Mutations in a nanobody designed against ribosomal RNA small subunit methyltransferase G

The target was ribosomal RNA small subunit methyltransferase G from Desulfobulbaceae: MCDRQLLSRGLQTLAIPLEESRLDNILTYCRELQKWNTKINLIARNTPADEVIDKHFLDSLTLLPIIVQYGGKTPTLLDVGTGAGFPGLVLAAVVPELQVTLVEPREKRVVFLRHIVRTLGLENVRIIVSRLEQAGLESERFTFITSRAVAGINRFLPMVENLATWDTRVIVMRSAQGEEQDDIELADSGWQLVEDLCFTLPQSGAARLLSVLRRV

The starting nanobody, numbered sequentially along its chain, was: QVQLVESGGGSVQPGGSLRLSCVVSGYNFTPIVMGWFRQVPGKGLEWVSGIYIKSGTTYYADSVKGRFTISQDNAKNTVYLQMNSLKPEDTAMYYCAALAYDRGSSLVSSYWGKGTQVTVSS

All structures and mutational effects described here came from computation, and none was measured in the laboratory.

Val108→Lys, in the binder's CDR3, left predicted affinity about level with the parent, meaning the best design so far. Valine had rested on target Leu197 and Phe199 and formed a backbone hydrogen bond with Cys198, whereas lysine found no lasting partner. New contacts elsewhere, including binder Ile32 on target Leu197, may have compensated. Only improvements were carried forward, so the starting design remained the parent.

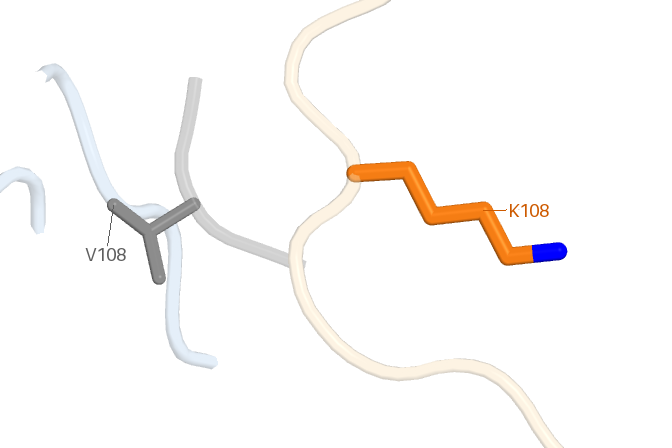
Val108→Lys, with the old side chain in gray and the new in orange; target residues, blue in close-ups, are too distant to appear here. Each close-up shows one of several predicted models, with close polar atoms joined by dashes; a bond that most other predictions lack is treated as absent in the text.

With Ile32→Asn + Tyr52→Asn, predicted affinity fell sharply. In the parent, CDR2 Tyr52 lay against target Pro17, Pro65 and Val68, while CDR1 Ile32 only grazed Pro65 and Gln69. The mutant could not be placed reliably. Losing an aromatic ring from a nonpolar patch was a plausible cause, though neither mutation was tested alone.

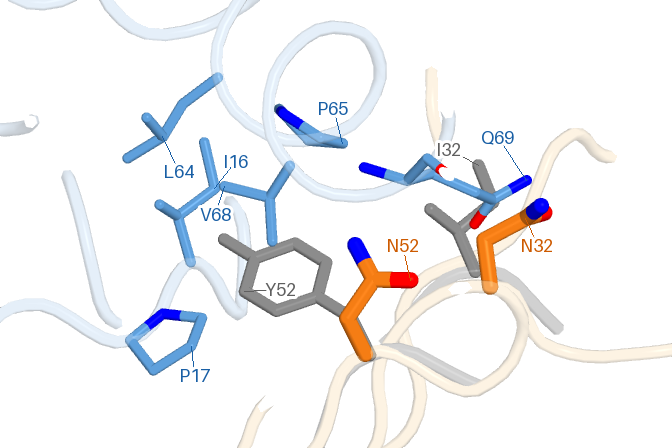
Ile32→Asn + Tyr52→Asn laid onto the parent's pose, near target Pro17, Pro65, Val68 and Gln69.

Tyr59→Trp in CDR2 was computed to be neutral. Tyrosine had leaned on target Glu19, and the larger indole instead reached Pro17, Leu18, Leu64 and Val68. These nonpolar partners generally suit tryptophan, so the contacts did not explain the lack of gain.

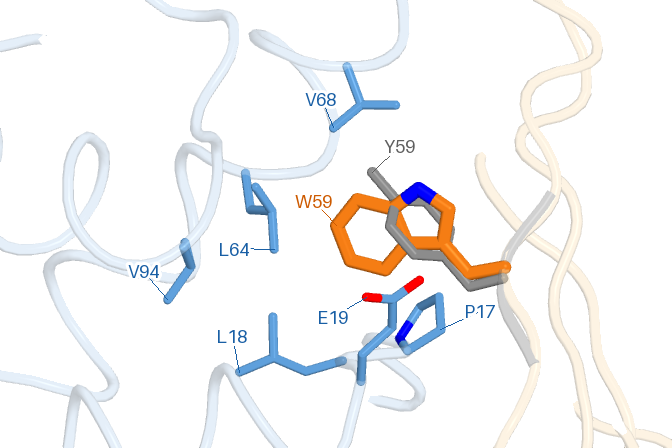
Tyr59→Trp with target Pro17, Leu18, Glu19, Leu64 and Val68.

Ser55→Trp, also in CDR2, greatly decreased predicted affinity. Tryptophan kept serine's contact with target Gln69 and added a hydrogen bond to its backbone, but binder Lys54 came away from target Tyr70. The bulky ring may have disturbed how the loop sat against this helix.

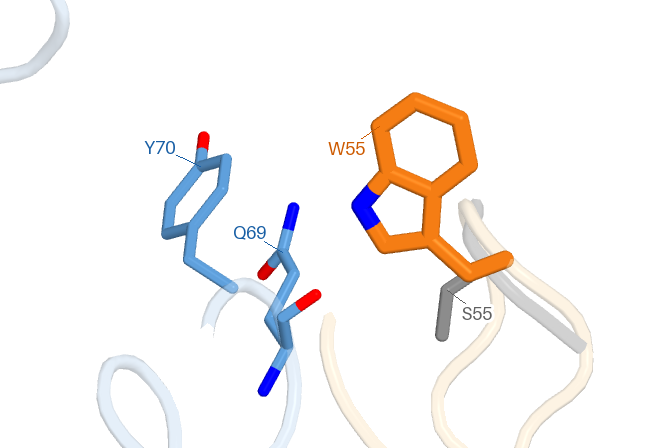
Ser55→Trp beside target Gln69 and Tyr70.

The Phe29→Ile + Ser110→Thr mutant roughly matched the parent in predicted affinity. CDR1 position 29 had no stable target contact with either side chain. In CDR3, threonine preserved serine's hydrogen bond to the backbone of target Thr13, as expected of another small hydroxyl residue, and also met Ala15, without evident benefit.

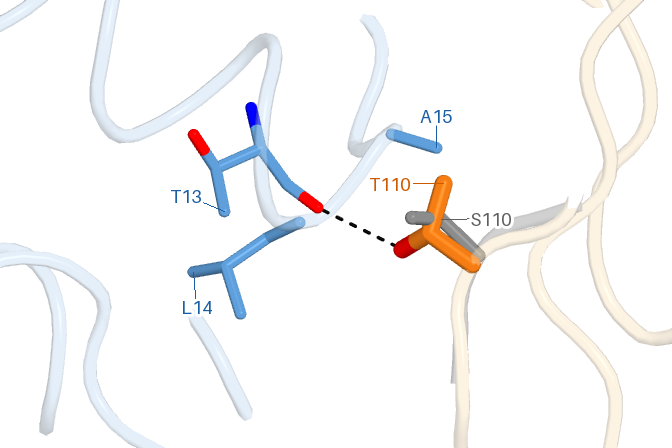
Ser110→Thr with target Thr13, Leu14 and Ala15.

Tyr52→Lys + Ser106→Asp was computed to be strongly unfavorable, and no dependable pose emerged. The pair put a charge in place of the ring covering target Pro17, Pro65 and Val68, and another in place of the CDR3 serine that hydrogen-bonded to the backbone of target Asp196 and Cys198. Lost nonpolar packing or repulsion from Asp196 could each have contributed.

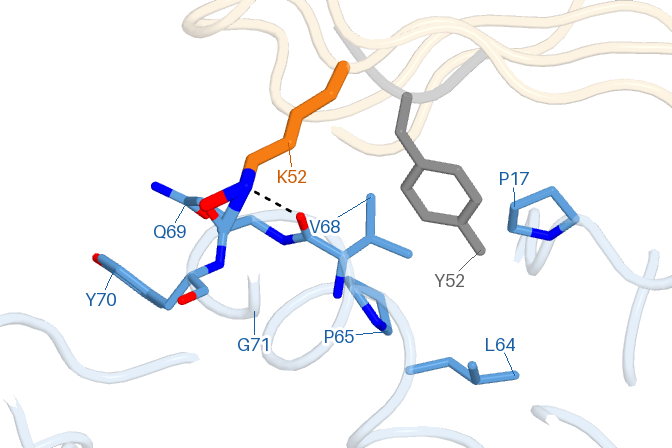
Tyr52→Lys with target Pro17, Pro65, Val68 and Gln69.

Predicted affinity decreased with Ser55→Tyr. Tyrosine reached target Tyr70 as well as Gln69, but binder Tyr59 lost its contact with target Glu19, and binder Lys65 lost its salt bridge to the same residue. Binder Asp62 also ended up near that like-charged glutamate. As with tryptophan, extra bulk at position 55 appeared to cost contacts elsewhere.

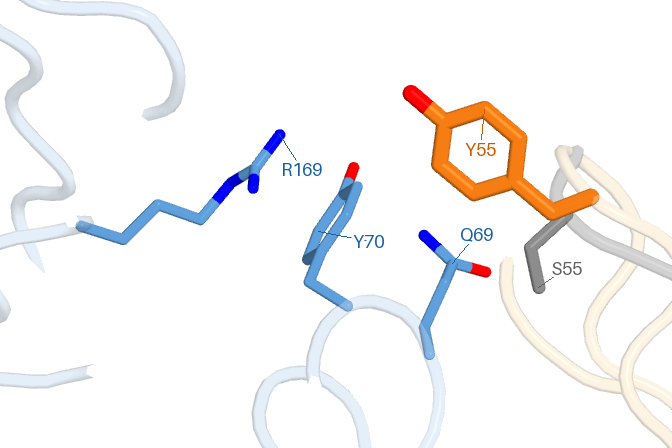
Ser55→Tyr near target Gln69, Tyr70 and Arg169.

Tyr59→Asn + Leu107→Gly lowered predicted affinity. Asparagine lost tyrosine's contact with target Glu19, and glycine retained little of leucine's packing against target Cys198. Binder Ser106 also lost its hydrogen bonds to that target strand. A flexible glycine may have loosened CDR3, although its effect was not isolated.

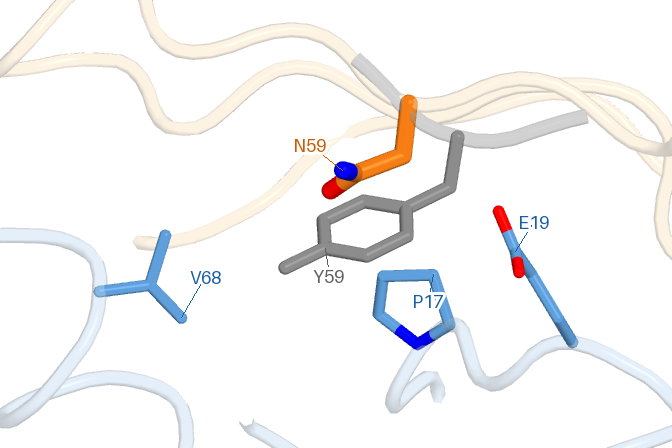
Tyr59→Asn with target Pro17, Glu19 and Val68.

For Ile32→Gly + Tyr52→Lys, the fall in predicted affinity was large, and the binding geometry was uncertain. Glycine removed a side chain that had only brushed the target, while lysine replaced the ring on target Pro17, Pro65 and Val68. Loss of Tyr52 was common to all the poorly placed mutants so far, making it the likelier cause.

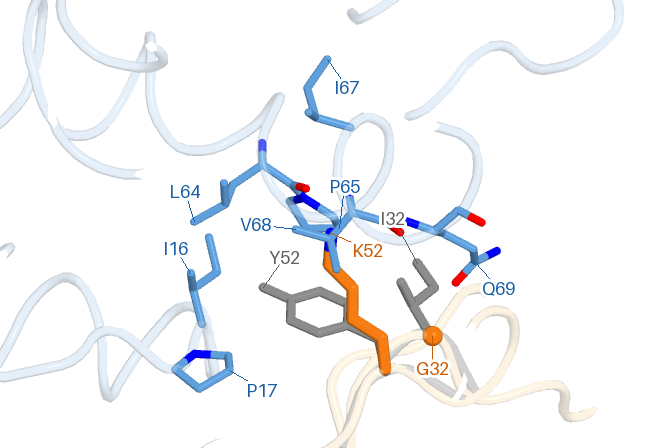
Ile32→Gly + Tyr52→Lys laid onto the parent's pose, near target Pro17, Pro65, Val68 and Gln69.

Tyr59→Lys made little difference to predicted affinity. Where tyrosine had packed against target Glu19, lysine made only glancing contact with Glu19 and Glu97, forming no salt bridge despite its opposite charge. Together with the tryptophan result, this suggested a tolerant position.

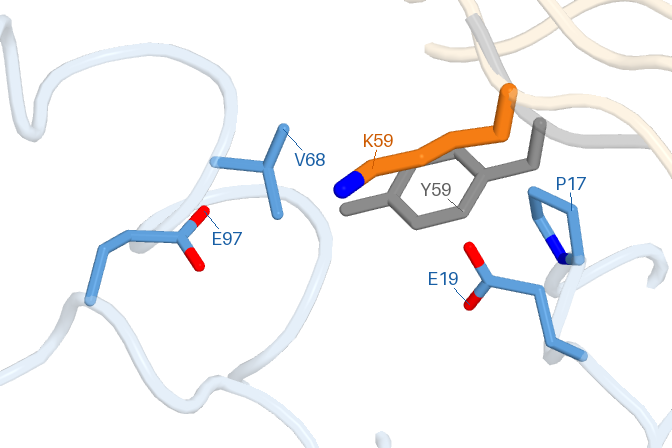
Tyr59→Lys with target Pro17, Glu19, Val68 and Glu97.

The CDR3 pair Leu99→Val + Tyr101→Phe was computed to be highly unfavorable. Valine settled on target Ala15 and Phe199, which leucine had only skimmed, but phenylalanine gave up tyrosine's contact with Leu197. Binder Ser106 lost its strand hydrogen bonds, and binder Lys65 its salt bridge. The loop may have been reseated, through either mutation or both.

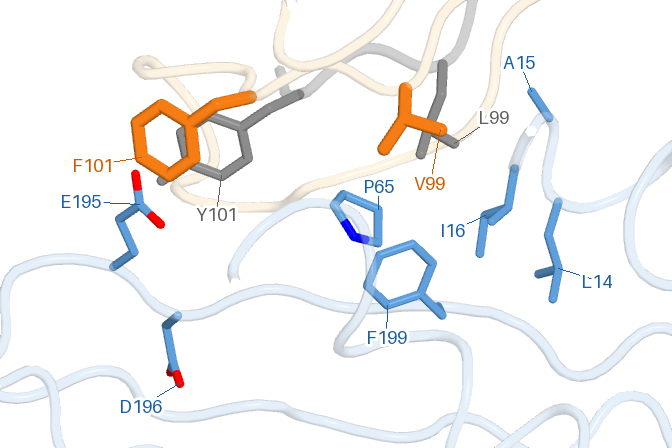
Leu99→Val + Tyr101→Phe with target Ala15, Glu195, Asp196 and Phe199.

Predicted affinity fell in the Ser55→Ile + Val108→Gln mutant. Isoleucine added contact with target Val68, which binder Thr57 then no longer touched. Glutamine lost valine's packing on target Leu197 and Phe199 and its backbone bond to Cys198. Because lysine at 108 had been tolerated with similar losses, enlargement at 55 was a reasonable but unproven suspect.

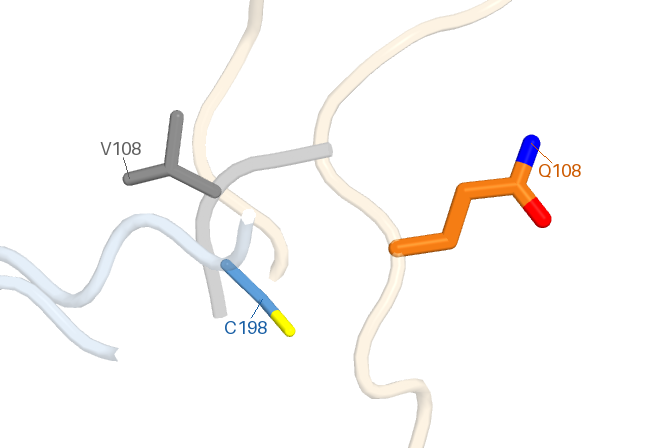
Val108→Gln beside target Cys198.

Tyr52→Val + Lys54→Asn caused a steep decrease in predicted affinity and left no reliable model of the complex. In the parent, Lys54 had lain along target Gln69 and Tyr70, next to the Tyr52 patch. Valine, though nonpolar, was probably too small to stand in for the ring, but the change at 54 may also have mattered.

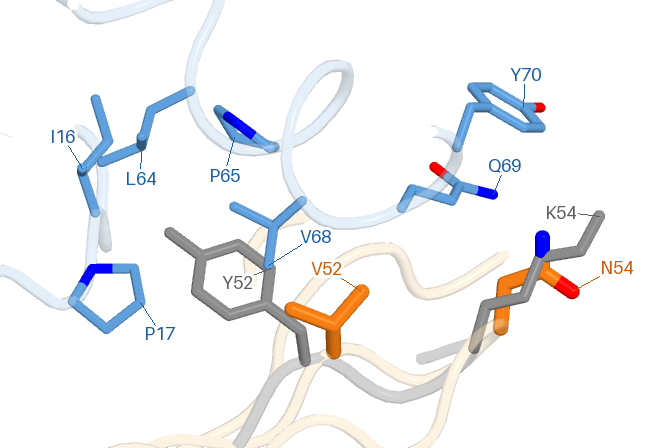
Tyr52→Val + Lys54→Asn with target Pro17, Pro65, Val68, Gln69 and Tyr70.

Tyr52→Gln + Ser55→Gly was computed to be very unfavorable, again without a trustworthy pose. Glutamine offered target Pro17, Pro65 and Val68 a polar amide instead of a ring, and glycine removed the side chain beside Gln69. The repeated pattern pointed to Tyr52 as an anchor.

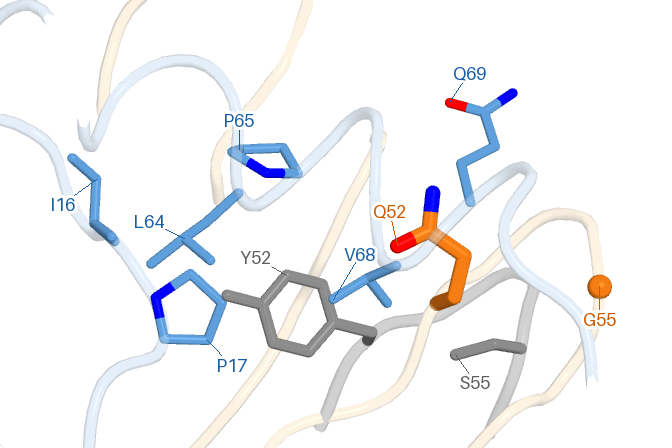
Tyr52→Gln + Ser55→Gly with target Pro17, Pro65, Val68 and Gln69.

With Leu107→Lys in CDR3, predicted affinity rose, and this mutant became the parent. Leucine had packed against target Cys198, whereas lysine only brushed Cys198 and Thr200, so the contacts did not account for the gain. A partly exposed site might suit a long charged side chain, which would also restrain the backbone more than the glycine tried earlier.

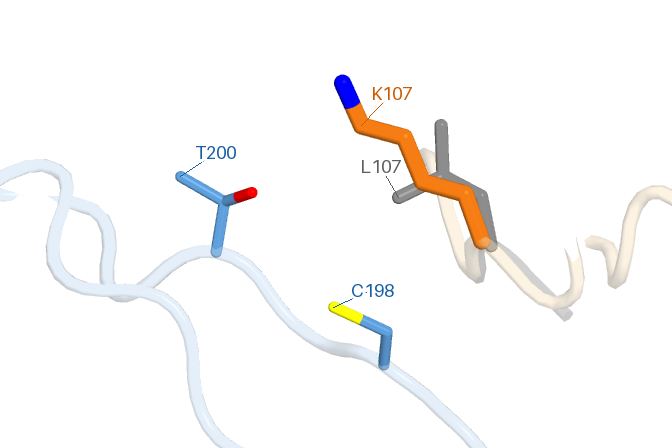
Leu107→Lys beside target Cys198 and Thr200.

Val33→Ile + Tyr101→Phe increased predicted affinity over the new parent, and both mutations were kept. In CDR1, the longer isoleucine touched target Ile16 as well as Pro17, plausibly filling out the nonpolar patch. Phenylalanine this time held tyrosine's place on target Leu197. Binder Ile32 gained packing on target Pro65, and binder Tyr60 a backbone hydrogen bond to target Glu19. Neither mutation could be credited alone, but the earlier loss with Phe101 now seemed to depend on its partner, Val99.

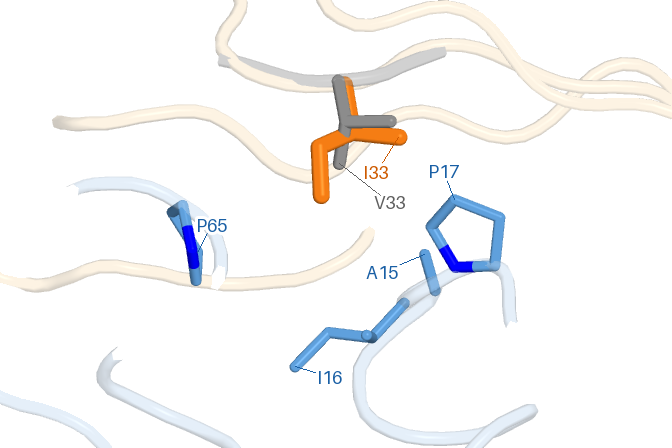
Val33→Ile with target Ala15, Ile16, Pro17 and Pro65.

Ala100→Leu + Phe101→Lys in CDR3 was computed to be favorable and was carried forward. Position 100 made no stable target contact before or after. Lysine stayed on target Leu197, presumably through its hydrocarbon stem, and binder Ser106 gained packing against target Asp196. The positive charge may have suited the nearby target Glu195 and Asp196, but no salt bridge appeared, and the two mutations were not separated.

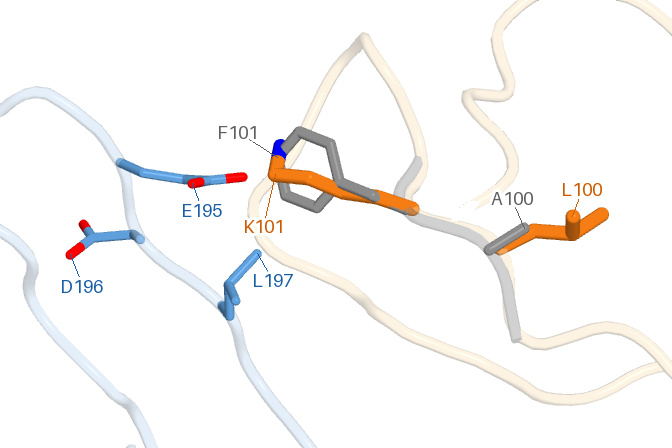
Ala100→Leu + Phe101→Lys with target Glu195, Asp196 and Leu197.

The best design combined Val33→Ile + Ala100→Leu + Tyr101→Lys + Leu107→Lys. Its interface was modelled with confidence, and its predicted affinity was far above that of the start. Its sequence was: QVQLVESGGGSVQPGGSLRLSCVVSGYNFTPIIMGWFRQVPGKGLEWVSGIYIKSGTTYYADSVKGRFTISQDNAKNTVYLQMNSLKPEDTAMYYCAALLKDRGSSKVSSYWGKGTQVTVSS

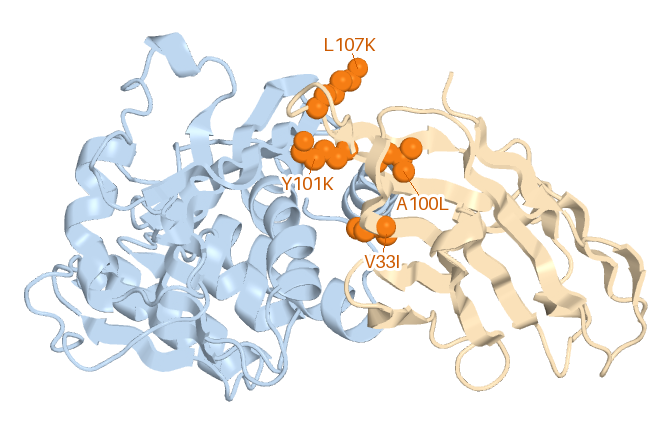
The final complex, with the target in pale blue, the binder in pale orange and the side chains that differ from the start as orange spheres.

Overall, the predictions favored a binder that covered the target's nonpolar patch at Ile16, Pro17, Pro65 and Val68, with an aromatic Tyr52 supported by Trp47 and the aliphatic Ile32 and Ile33. They favored a small serine at 55 beside target Gln69. Along the target strand from Asp196 to Phe199, the best design kept backbone hydrogen bonds from Ser106 and Val108 and carried lysines at 101 and 107, of which only Lys107 was shown to help on its own. It also retained the salt bridge from Lys65 to target Glu19 and a small hydroxyl residue at 110 for the backbone of target Thr13. Binder position 59 tolerated tryptophan or lysine, and 108 tolerated lysine. The predictions argued against replacing Tyr52 or enlarging Ser55 and, less directly, against valine at 99 or glycine at 107.